The starting design is a 74-residue minibinder with three helices, set against a DUF1462 family protein from Terrilactibacillus. All structures and binding effects described here come from computation, not from measurement.

Target sequence: MELTVYGSEARCSSCVQAPSSRETMEWLEAAIRRKFMNANHSIRYVDIYSPISEQDMKYTEKIINDELFFPLIVANDTIIGEGMPNLKKIFQYIEKETDLFVSE

Starting design: NELRKQLEFFQAFFLYYYQAVKNGSLSKKAIEIAIKFLQEQKQYYKSQEEKNDNDEIDEIVDFLDFFLFFLKKQ

Predicted starting complex, target first:
């Protein structure tokens, strides 16, 4: 399963207390590795001003237009986190996707 | 309300450390002391999370986990 973190290297003045998007991605990757030690989930980072694909542009344009907030975490074309992610909810999403793939 | 104030305290604490890291003014000893304190705080709130399924407690645990991750990289 691949997770995408959309973010920016620039820290806006209104986000003074927020960590950078890359710091959030690194933390999330470490948290997922601690929870799911025998599974490698891939995480990629996309700068909102340098989208790679049209699928990425769908999300980055919404962030630039203030419809969504970075850092934005997406898996399987589903927003699973926005801003400071909720680990319990992200872990529940990953568990459900893994259970469907493995057990069924 | 009380849990919200506790989260705001940790957020203010993080902002201080974040700025100190960016300014290069944070000593390794100060980082080690903060890590020990935050580990104890995280353990406390994590035990409270097990007693009560409360989203505000989850927010505090996640924030403390992030704060520790940030400090341990310094």
């Amino acid at each position: 399963m691949e997770l995408t973190v959309y973010g920016s290297e620039a820290r806006c003045s209104s986000c003074v207390q927020a960590p950078s998007s890359r710091e959030t991605m690194e933390w999330l990757e470490a948290a997922i590795r601690r929870k799911f030690m025998n599974a490698n989930h891939s995480i990629r980072y996309v700068d909102i001003y340098s989208p790679i694909s049209e699928q990425d542009m769908k999300y980055t344009e919404k962030i630039i237009n203030d419809e969504l907030f970075f850092p934005l975490i997406v898996a399987n074309d589903t927003i699973i986190g926005e801003g400071m992610p909720n680990l319990k909810k992200i872990f529940q999403y990953i568990e459900k996707e893994t259970d469907l793939f493995v057990s069924e | 309300n009380e849990l919200r104030k506790q989260l705001e305290f940790f957020q203010a604490f993080f902002l201080y450390y974040y700025q100190a890291v960016k300014n290069g003014s944070l000593s390794k000893k100060a980082i080690e002391i903060a890590i020990k304190f935050l580990q104890e705080q995280k353990q406390y709130y994590k035990s409270q999370e097990e007693k009560n399924d409360n989203d505000e407690i989850d927010e505090i645990v996640d924030f403390l986990d992030f704060f520790l991750f940030f400090l341990k990289k310094q």

Helix 3 supplies most of the interface. Its Asp62, Asp65, Phe66 and Phe69 gather around the target's Trp27, while Asp65 and Lys73 form salt bridges with the target's Arg34 and Glu26, respectively. Binder Asp58 and the loop residue Asp53 pair with target Lys88. From helix 1, Leu15 rests against the target's Val16 and Gln17, and Tyr18 hydrogen-bonds to its Arg11.

## Trial 1

What do the mutations Phe69→Met and Lys73→Asn, both in helix 3, do to the starting design?

Predicted affinity falls sharply. Phe69 lies against the target's Glu26, Trp27 and Ala30, and Lys73 pairs with that same glutamate. The variant cannot be placed reliably on the target, so the cause is an inference: flexible methionine may replace a flat ring poorly, and neutral asparagine cannot keep a salt bridge.

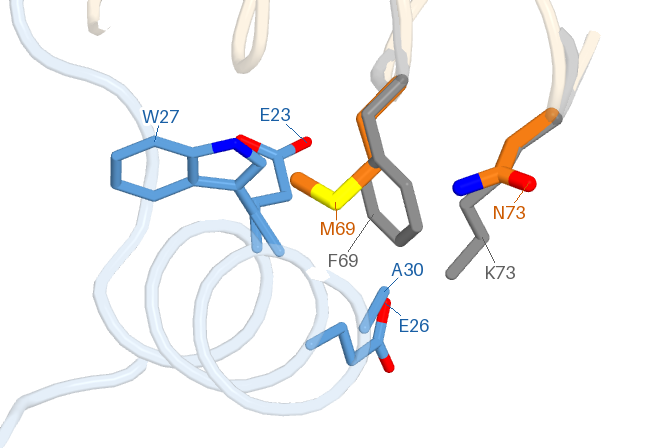
Phe69→Met and Lys73→Asn laid onto the earlier pose, with old side chains in gray, new ones in orange, and target Glu23, Glu26, Trp27 and Ala30 in blue. Throughout, dashed lines are the polar contacts of just the one model drawn; the description keeps to bonds found in a majority of the models.

## Trial 2

How does the binder fare with Asp62→Tyr and Phe66→Glu in helix 3?

There is a large decrease in predicted affinity, and no dependable bound structure emerges. Asp62 normally hydrogen-bonds to the backbone of target Leu87, while Phe66 sits among target Pro19, Glu23, Trp27 and Met84. Glutamate would put a charge on a largely nonpolar patch beside another acid, and tyrosine may be too bulky for the approach to the backbone.

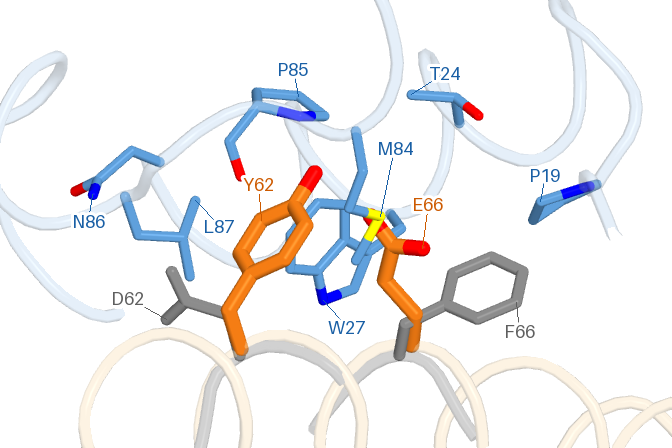
Asp62→Tyr and Phe66→Glu overlaid on the earlier pose, near target Pro19, Trp27, Met84 and Leu87.

## Trial 3

Suppose helix 3 takes Asp58→Asn and Phe69→Gln. What follows?

Predicted affinity falls steeply, leaving the binder's placement uncertain. Asparagine removes the charge that Asp58 offers target Lys88, and glutamine puts a polar amide where a ring covers target Trp27 and Ala30. Either loss could be responsible.

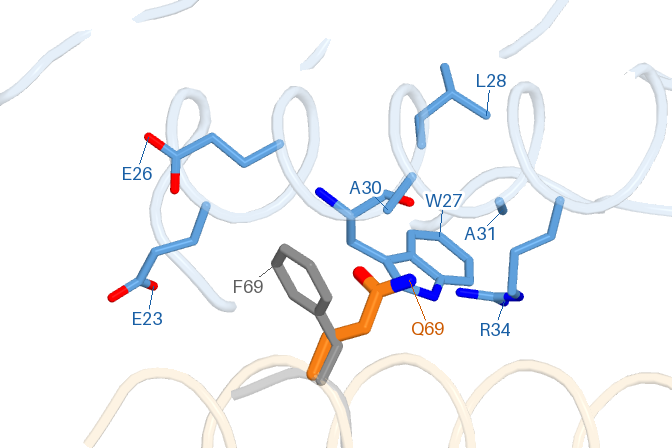
Phe69→Gln superimposed on the earlier pose, beside target Glu26, Trp27 and Ala30.

## Trial 4

What happens when Phe66→Tyr, Phe70→Met and Lys73→Ser are combined in helix 3?

Predicted affinity decreases. Tyr66 still meets the target's Pro19, Trp27 and Met84, but no longer its Glu23. Met70 settles against that glutamate, which Phe70 only grazes. Ser73 gives up the salt bridge to target Glu26, and binder Tyr18 loses its hydrogen bond to target Arg11. The new packing apparently does not make up for these losses.

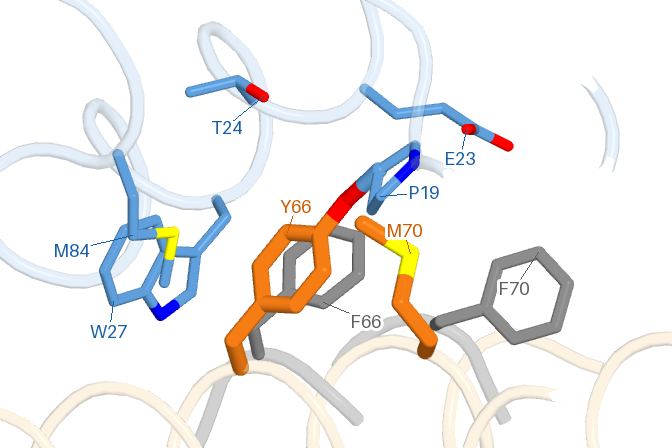
Phe66→Tyr and Phe70→Met with target Pro19, Glu23, Trp27 and Met84.

## Trial 5

What is the effect of Glu56→Asp, early in helix 3?

Predicted affinity stays about the same. Neither acid makes lasting contact with the target. A hydrogen bond appears between binder Tyr18 and target Glu23, but it brings no clear benefit, and the mutation is not kept.

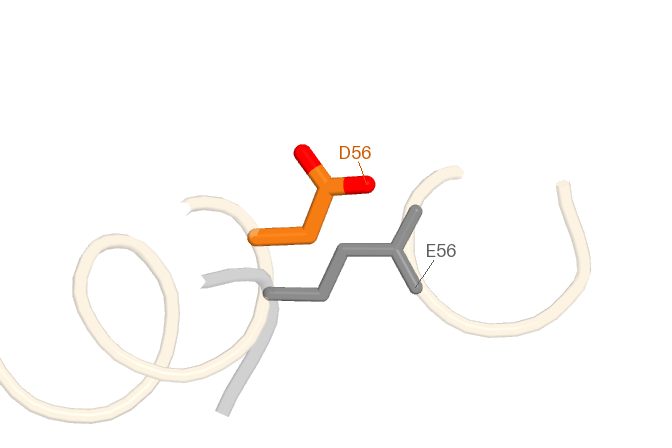
Glu56→Asp, with no target residue near enough to draw.

## Trial 6

How does the starting design respond to Gln11→Lys in helix 1?

Predicted affinity is essentially unchanged. Neither side chain engages the target steadily, so the added charge seems to have no partner. The starting design remains the best design so far.

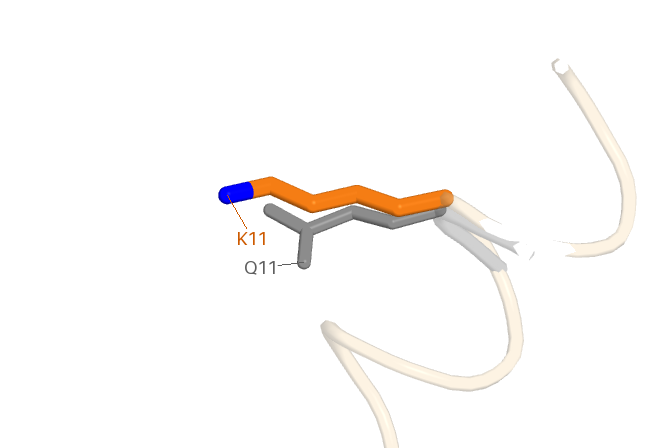
Gln11→Lys, with no target residue within drawing range.

## Trial 7

What comes of pairing Phe66→Ile with Lys73→Tyr in helix 3?

Predicted affinity decreases greatly, and the variant finds no convincing position on the target. Short, branched isoleucine probably cannot span target Pro19, Trp27 and Met84 as the phenyl ring does. Tyrosine also lacks the charge that pairs with target Glu26, and the two effects cannot be separated.

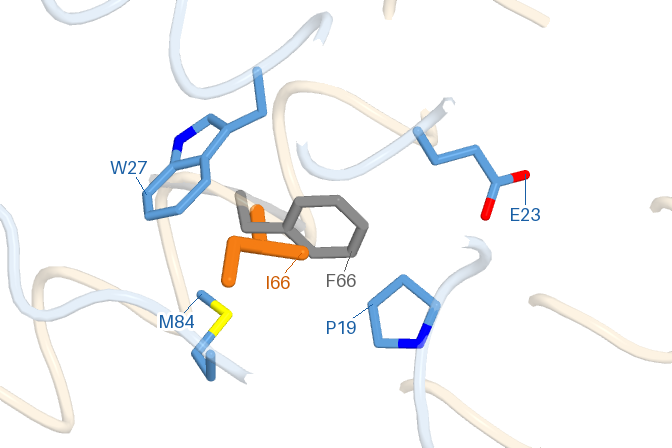
Phe66→Ile laid onto the earlier pose, among target Pro19, Glu23, Trp27 and Met84.

## Trial 8

What if Leu15→Ala and Tyr18→Arg in helix 1 accompany Asp62→Asn in helix 3?

Predicted affinity rises, and this becomes the best design so far. Where Tyr18 hydrogen-bonds to target Arg11, Arg18 forms a salt bridge with target Glu23 and a hydrogen bond to the backbone of target Ala18. Arginine suits both jobs, being positively charged and rich in hydrogen-bond donors.

The smaller Ala15 still touches target Val16 and Gln17, and binder Phe14 now reaches Gln17 too. Asn62 preserves the aspartate's contacts with target Trp27 and Leu87. Arg18 is a plausible source of the gain, but this trial does not isolate it. All three mutations carry forward.

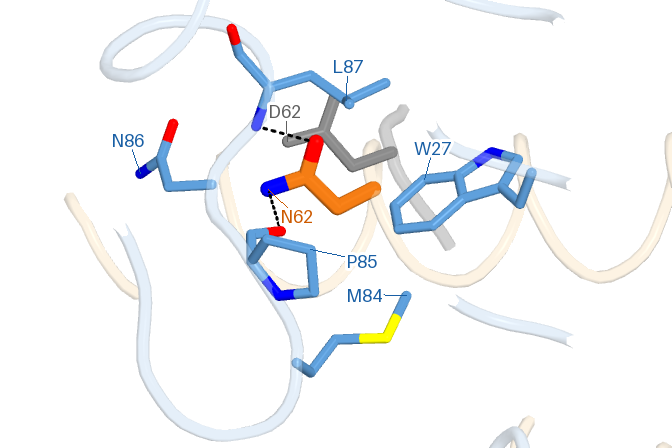
Asp62→Asn beside target Trp27, Pro85, Asn86 and Leu87.

## Trial 9

How do Phe63→Trp, Phe66→Pro and Lys73→Ile, all in helix 3, affect the new design?

Predicted affinity falls a long way, with no trustworthy complex to inspect. Both phenylalanines normally touch target Met84. Proline removes an aromatic ring and is likely to distort the helix, tryptophan may crowd its site, and isoleucine cannot form the salt bridge to target Glu26.

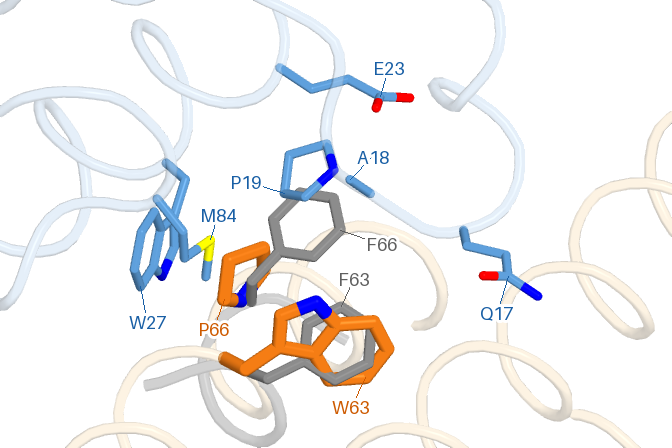
Phe66→Pro and Phe63→Trp overlaid on the earlier pose, near target Pro19, Trp27 and Met84.

## Trial 10

What does Phe66→Tyr do on its own?

Predicted affinity decreases sharply. The contacts do not explain this: Tyr66 keeps the packing against target Pro19, Glu23, Trp27 and Met84, and even adds a hydrogen bond to Glu23. Perhaps taking the hydroxyl out of water costs more than that bond returns, which would also fit the decrease in trial 4.

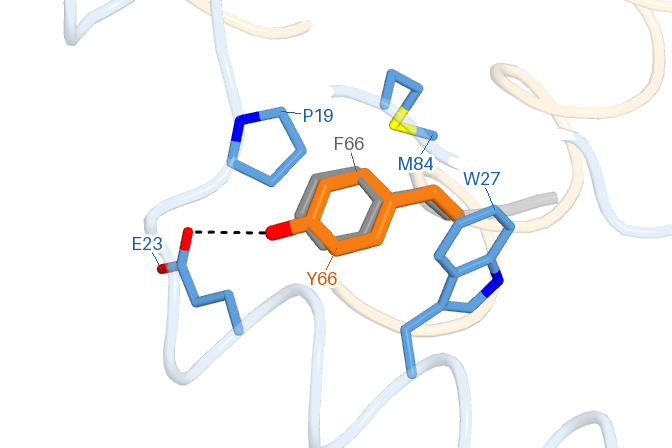
Phe66→Tyr among target Pro19, Glu23, Trp27 and Met84.

## Trial 11

What does Gln11→Lys do in the design from trial 8?

Predicted affinity increases, and Lys11 joins the best design so far. In this background Gln11 already lies against target Gln17, and lysine keeps that contact. Elsewhere, binder Asp58 gains a hydrogen bond to target Asn86. The local contacts offer no clear cause, but the contrast with trial 6 suggests that the mutation matters only once position 11 reaches the target.

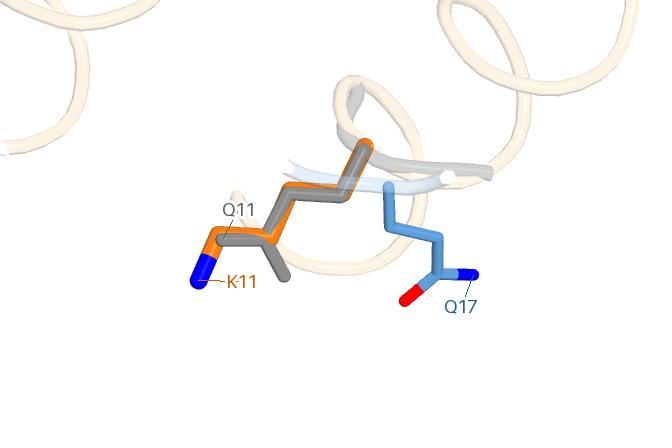
Gln11→Lys next to target Gln17.

## Trial 12

How does the design fare with Arg18→Ile in helix 1?

A large fall in predicted affinity follows. Isoleucine merely brushes target Val16, and it can replace neither the salt bridge to target Glu23 nor the hydrogen bond to the backbone of target Ala18. Binder Lys11 also loses touch with target Gln17, and binder Lys22 ends up near the like-charged target Arg11. Arg18 therefore appears to help hold helix 1 in position.

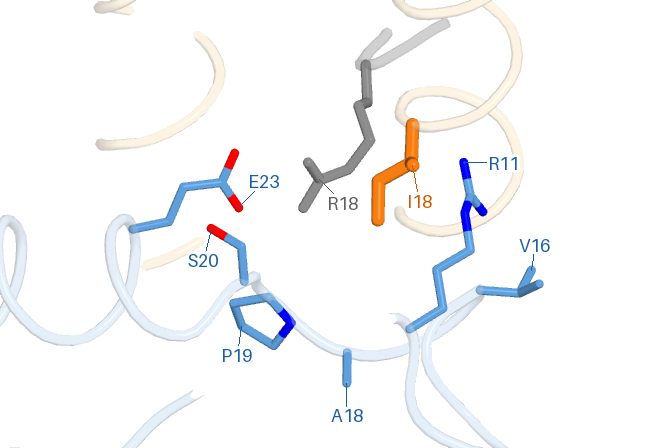
Arg18→Ile with target Arg11, Val16, Ala18 and Glu23.

## Trial 13

What results from Asn62→Asp together with Asp65→Gln in helix 3?

Predicted affinity falls. Asn62 here hydrogen-bonds to the backbone of target Pro85 and Leu87, whereas aspartate, lacking an amide donor, keeps only the bond to Leu87. Gln65 still hydrogen-bonds to target Trp27 but loses the salt bridge to target Arg34.

Elsewhere, target Lys88 gains binder Asp58 as a partner and loses binder Glu49, and binder Phe66 slips off target Met84. Either mutation could account for the decline.

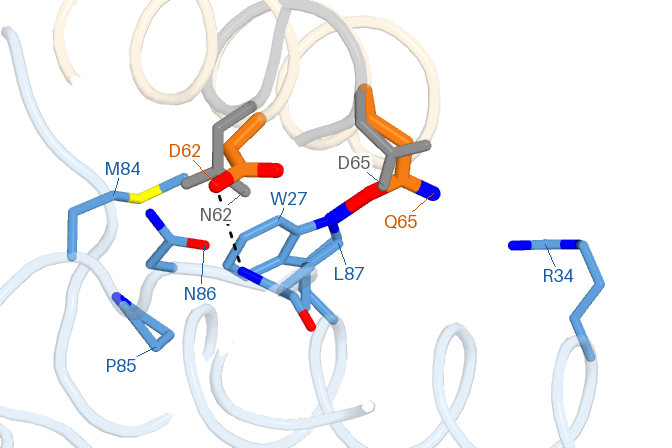
Asn62→Asp and Asp65→Gln near target Trp27, Arg34, Pro85 and Leu87.

## Trial 14

Suppose Phe66→Ile and Phe69→Gln are made together. What happens?

Predicted affinity decreases steeply, and the bound arrangement becomes uncertain. These phenylalanines both lean on target Trp27, and between them they cover the target's surface from Pro19 to Ala30. A smaller branched residue and a polar one probably leave much of it poorly packed.

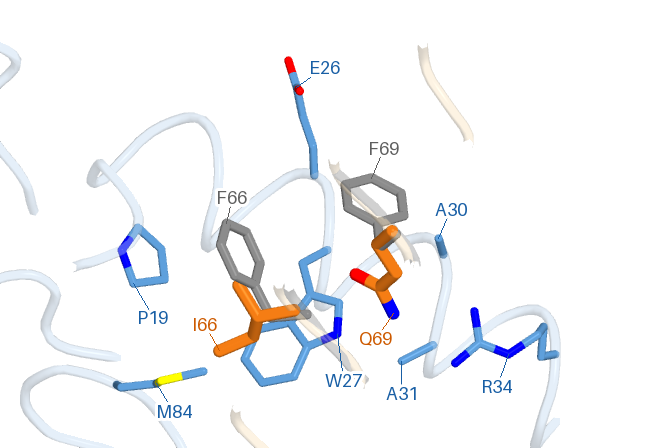
Phe66→Ile and Phe69→Gln superimposed on the earlier pose, by target Pro19, Trp27, Ala30 and Met84.

## Trial 15

What is the effect of Glu49→Lys in helix 2, with Asp58→Asn and Phe66→Met in helix 3?

Predicted affinity falls heavily, and the variant cannot be positioned with confidence. Glu49 pairs with target Lys88, so lysine would turn attraction into repulsion. Asparagine might preserve Asp58's hydrogen bond to target Asn86, while methionine, though nonpolar, lacks the flat face that Phe66 offers the target. Each mutation's share is unknown.

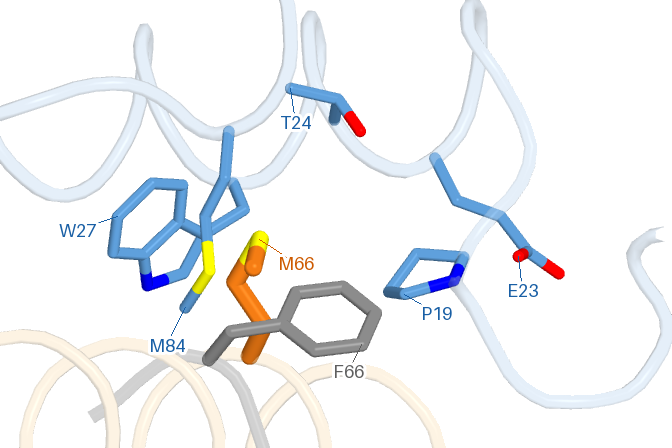
Phe66→Met with target Pro19, Glu23, Trp27 and Met84.

## Trial 16

What do Gln6→Ile in helix 1 and Asp55→Glu in helix 3 bring?

Predicted affinity rises, making this the best design so far. Neither position has a lasting contact with the target before or after, so the interface gives no explanation. Glutamate generally favors a helix more than aspartate does, and a steadier binder fold is one possibility.

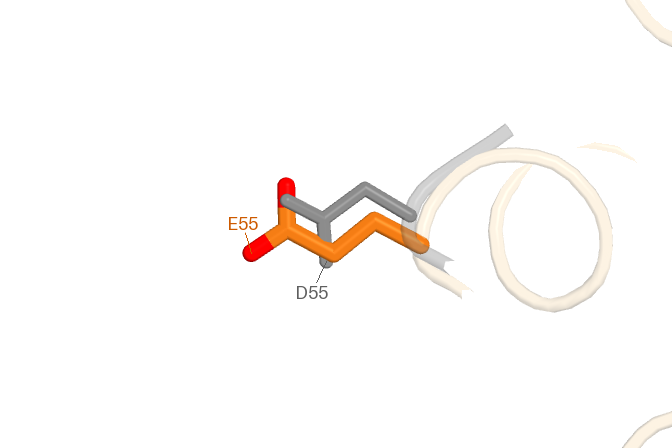
Asp55→Glu, with no target residue close enough to show.

## Trial 17

How does the design respond to Lys36→Arg in helix 2?

Predicted affinity holds roughly level. The mutation conserves a positive charge at a position that does not engage the target in either form, and it is not kept.

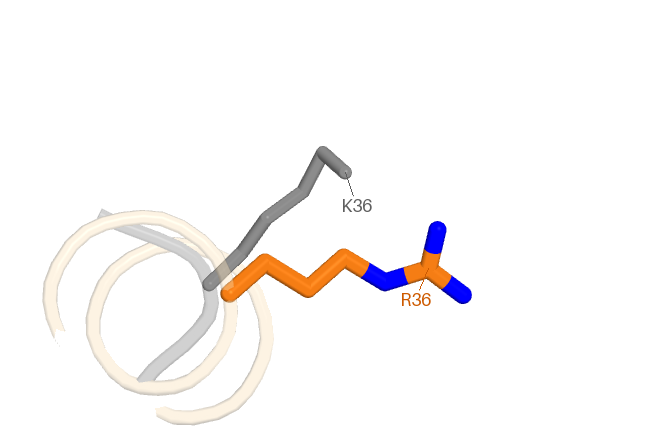
Lys36→Arg, with no target residue near enough to appear.

## What this target wants

The best design overall comes from trial 16 and carries Gln6→Ile, Gln11→Lys, Leu15→Ala, Tyr18→Arg, Asp55→Glu and Asp62→Asn. Its predicted affinity is far above that of the start, and its interface is modelled with confidence.

Final design: NELRKILEFFKAFFAYYRQAVKNGSLSKKAIEIAIKFLQEQKQYYKSQEEKNDNEEIDEIVNFLDFFLFFLKKQ

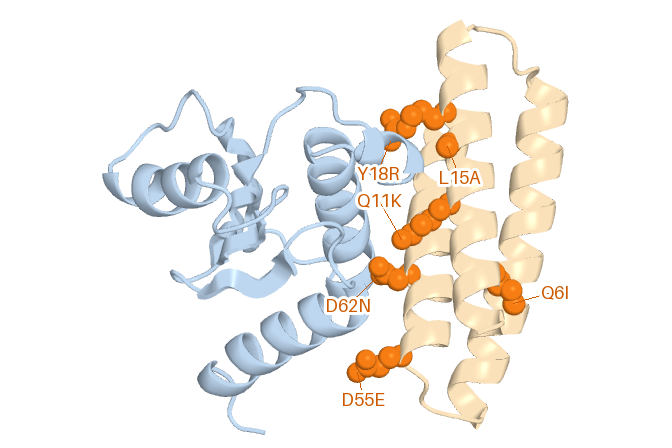
The final complex, with the target in pale blue, the binder in pale orange and side chains that differ from the start as orange spheres.

The predictions favor a core of binder Phe66 and Phe69 against target Trp27 and its neighbors. Every variant that replaces either has lower predicted affinity, although only Phe66→Tyr is tested alone. Beside this core, they favor Asn62 for hydrogen bonds to the target backbone at Pro85 and Leu87, and Asp65 for target Trp27 and Arg34.

On helix 1, the clearest preference is for Arg18, which reaches target Glu23 and the backbone of target Ala18. Binder Lys11, Phe14 and a small Ala15 lie along target Gln17. Complementary charges complete the modelled interface, with binder Lys73 facing target Glu26 and binder Glu49 and Asp53 facing target Lys88, though no trial isolates these pairs.

The predictions argue against trading the core rings for polar, aliphatic or helix-breaking residues, adding even a hydroxyl at position 66, putting a nonpolar branched residue at position 18, or removing the charges that meet the target's Glu26 and Arg34.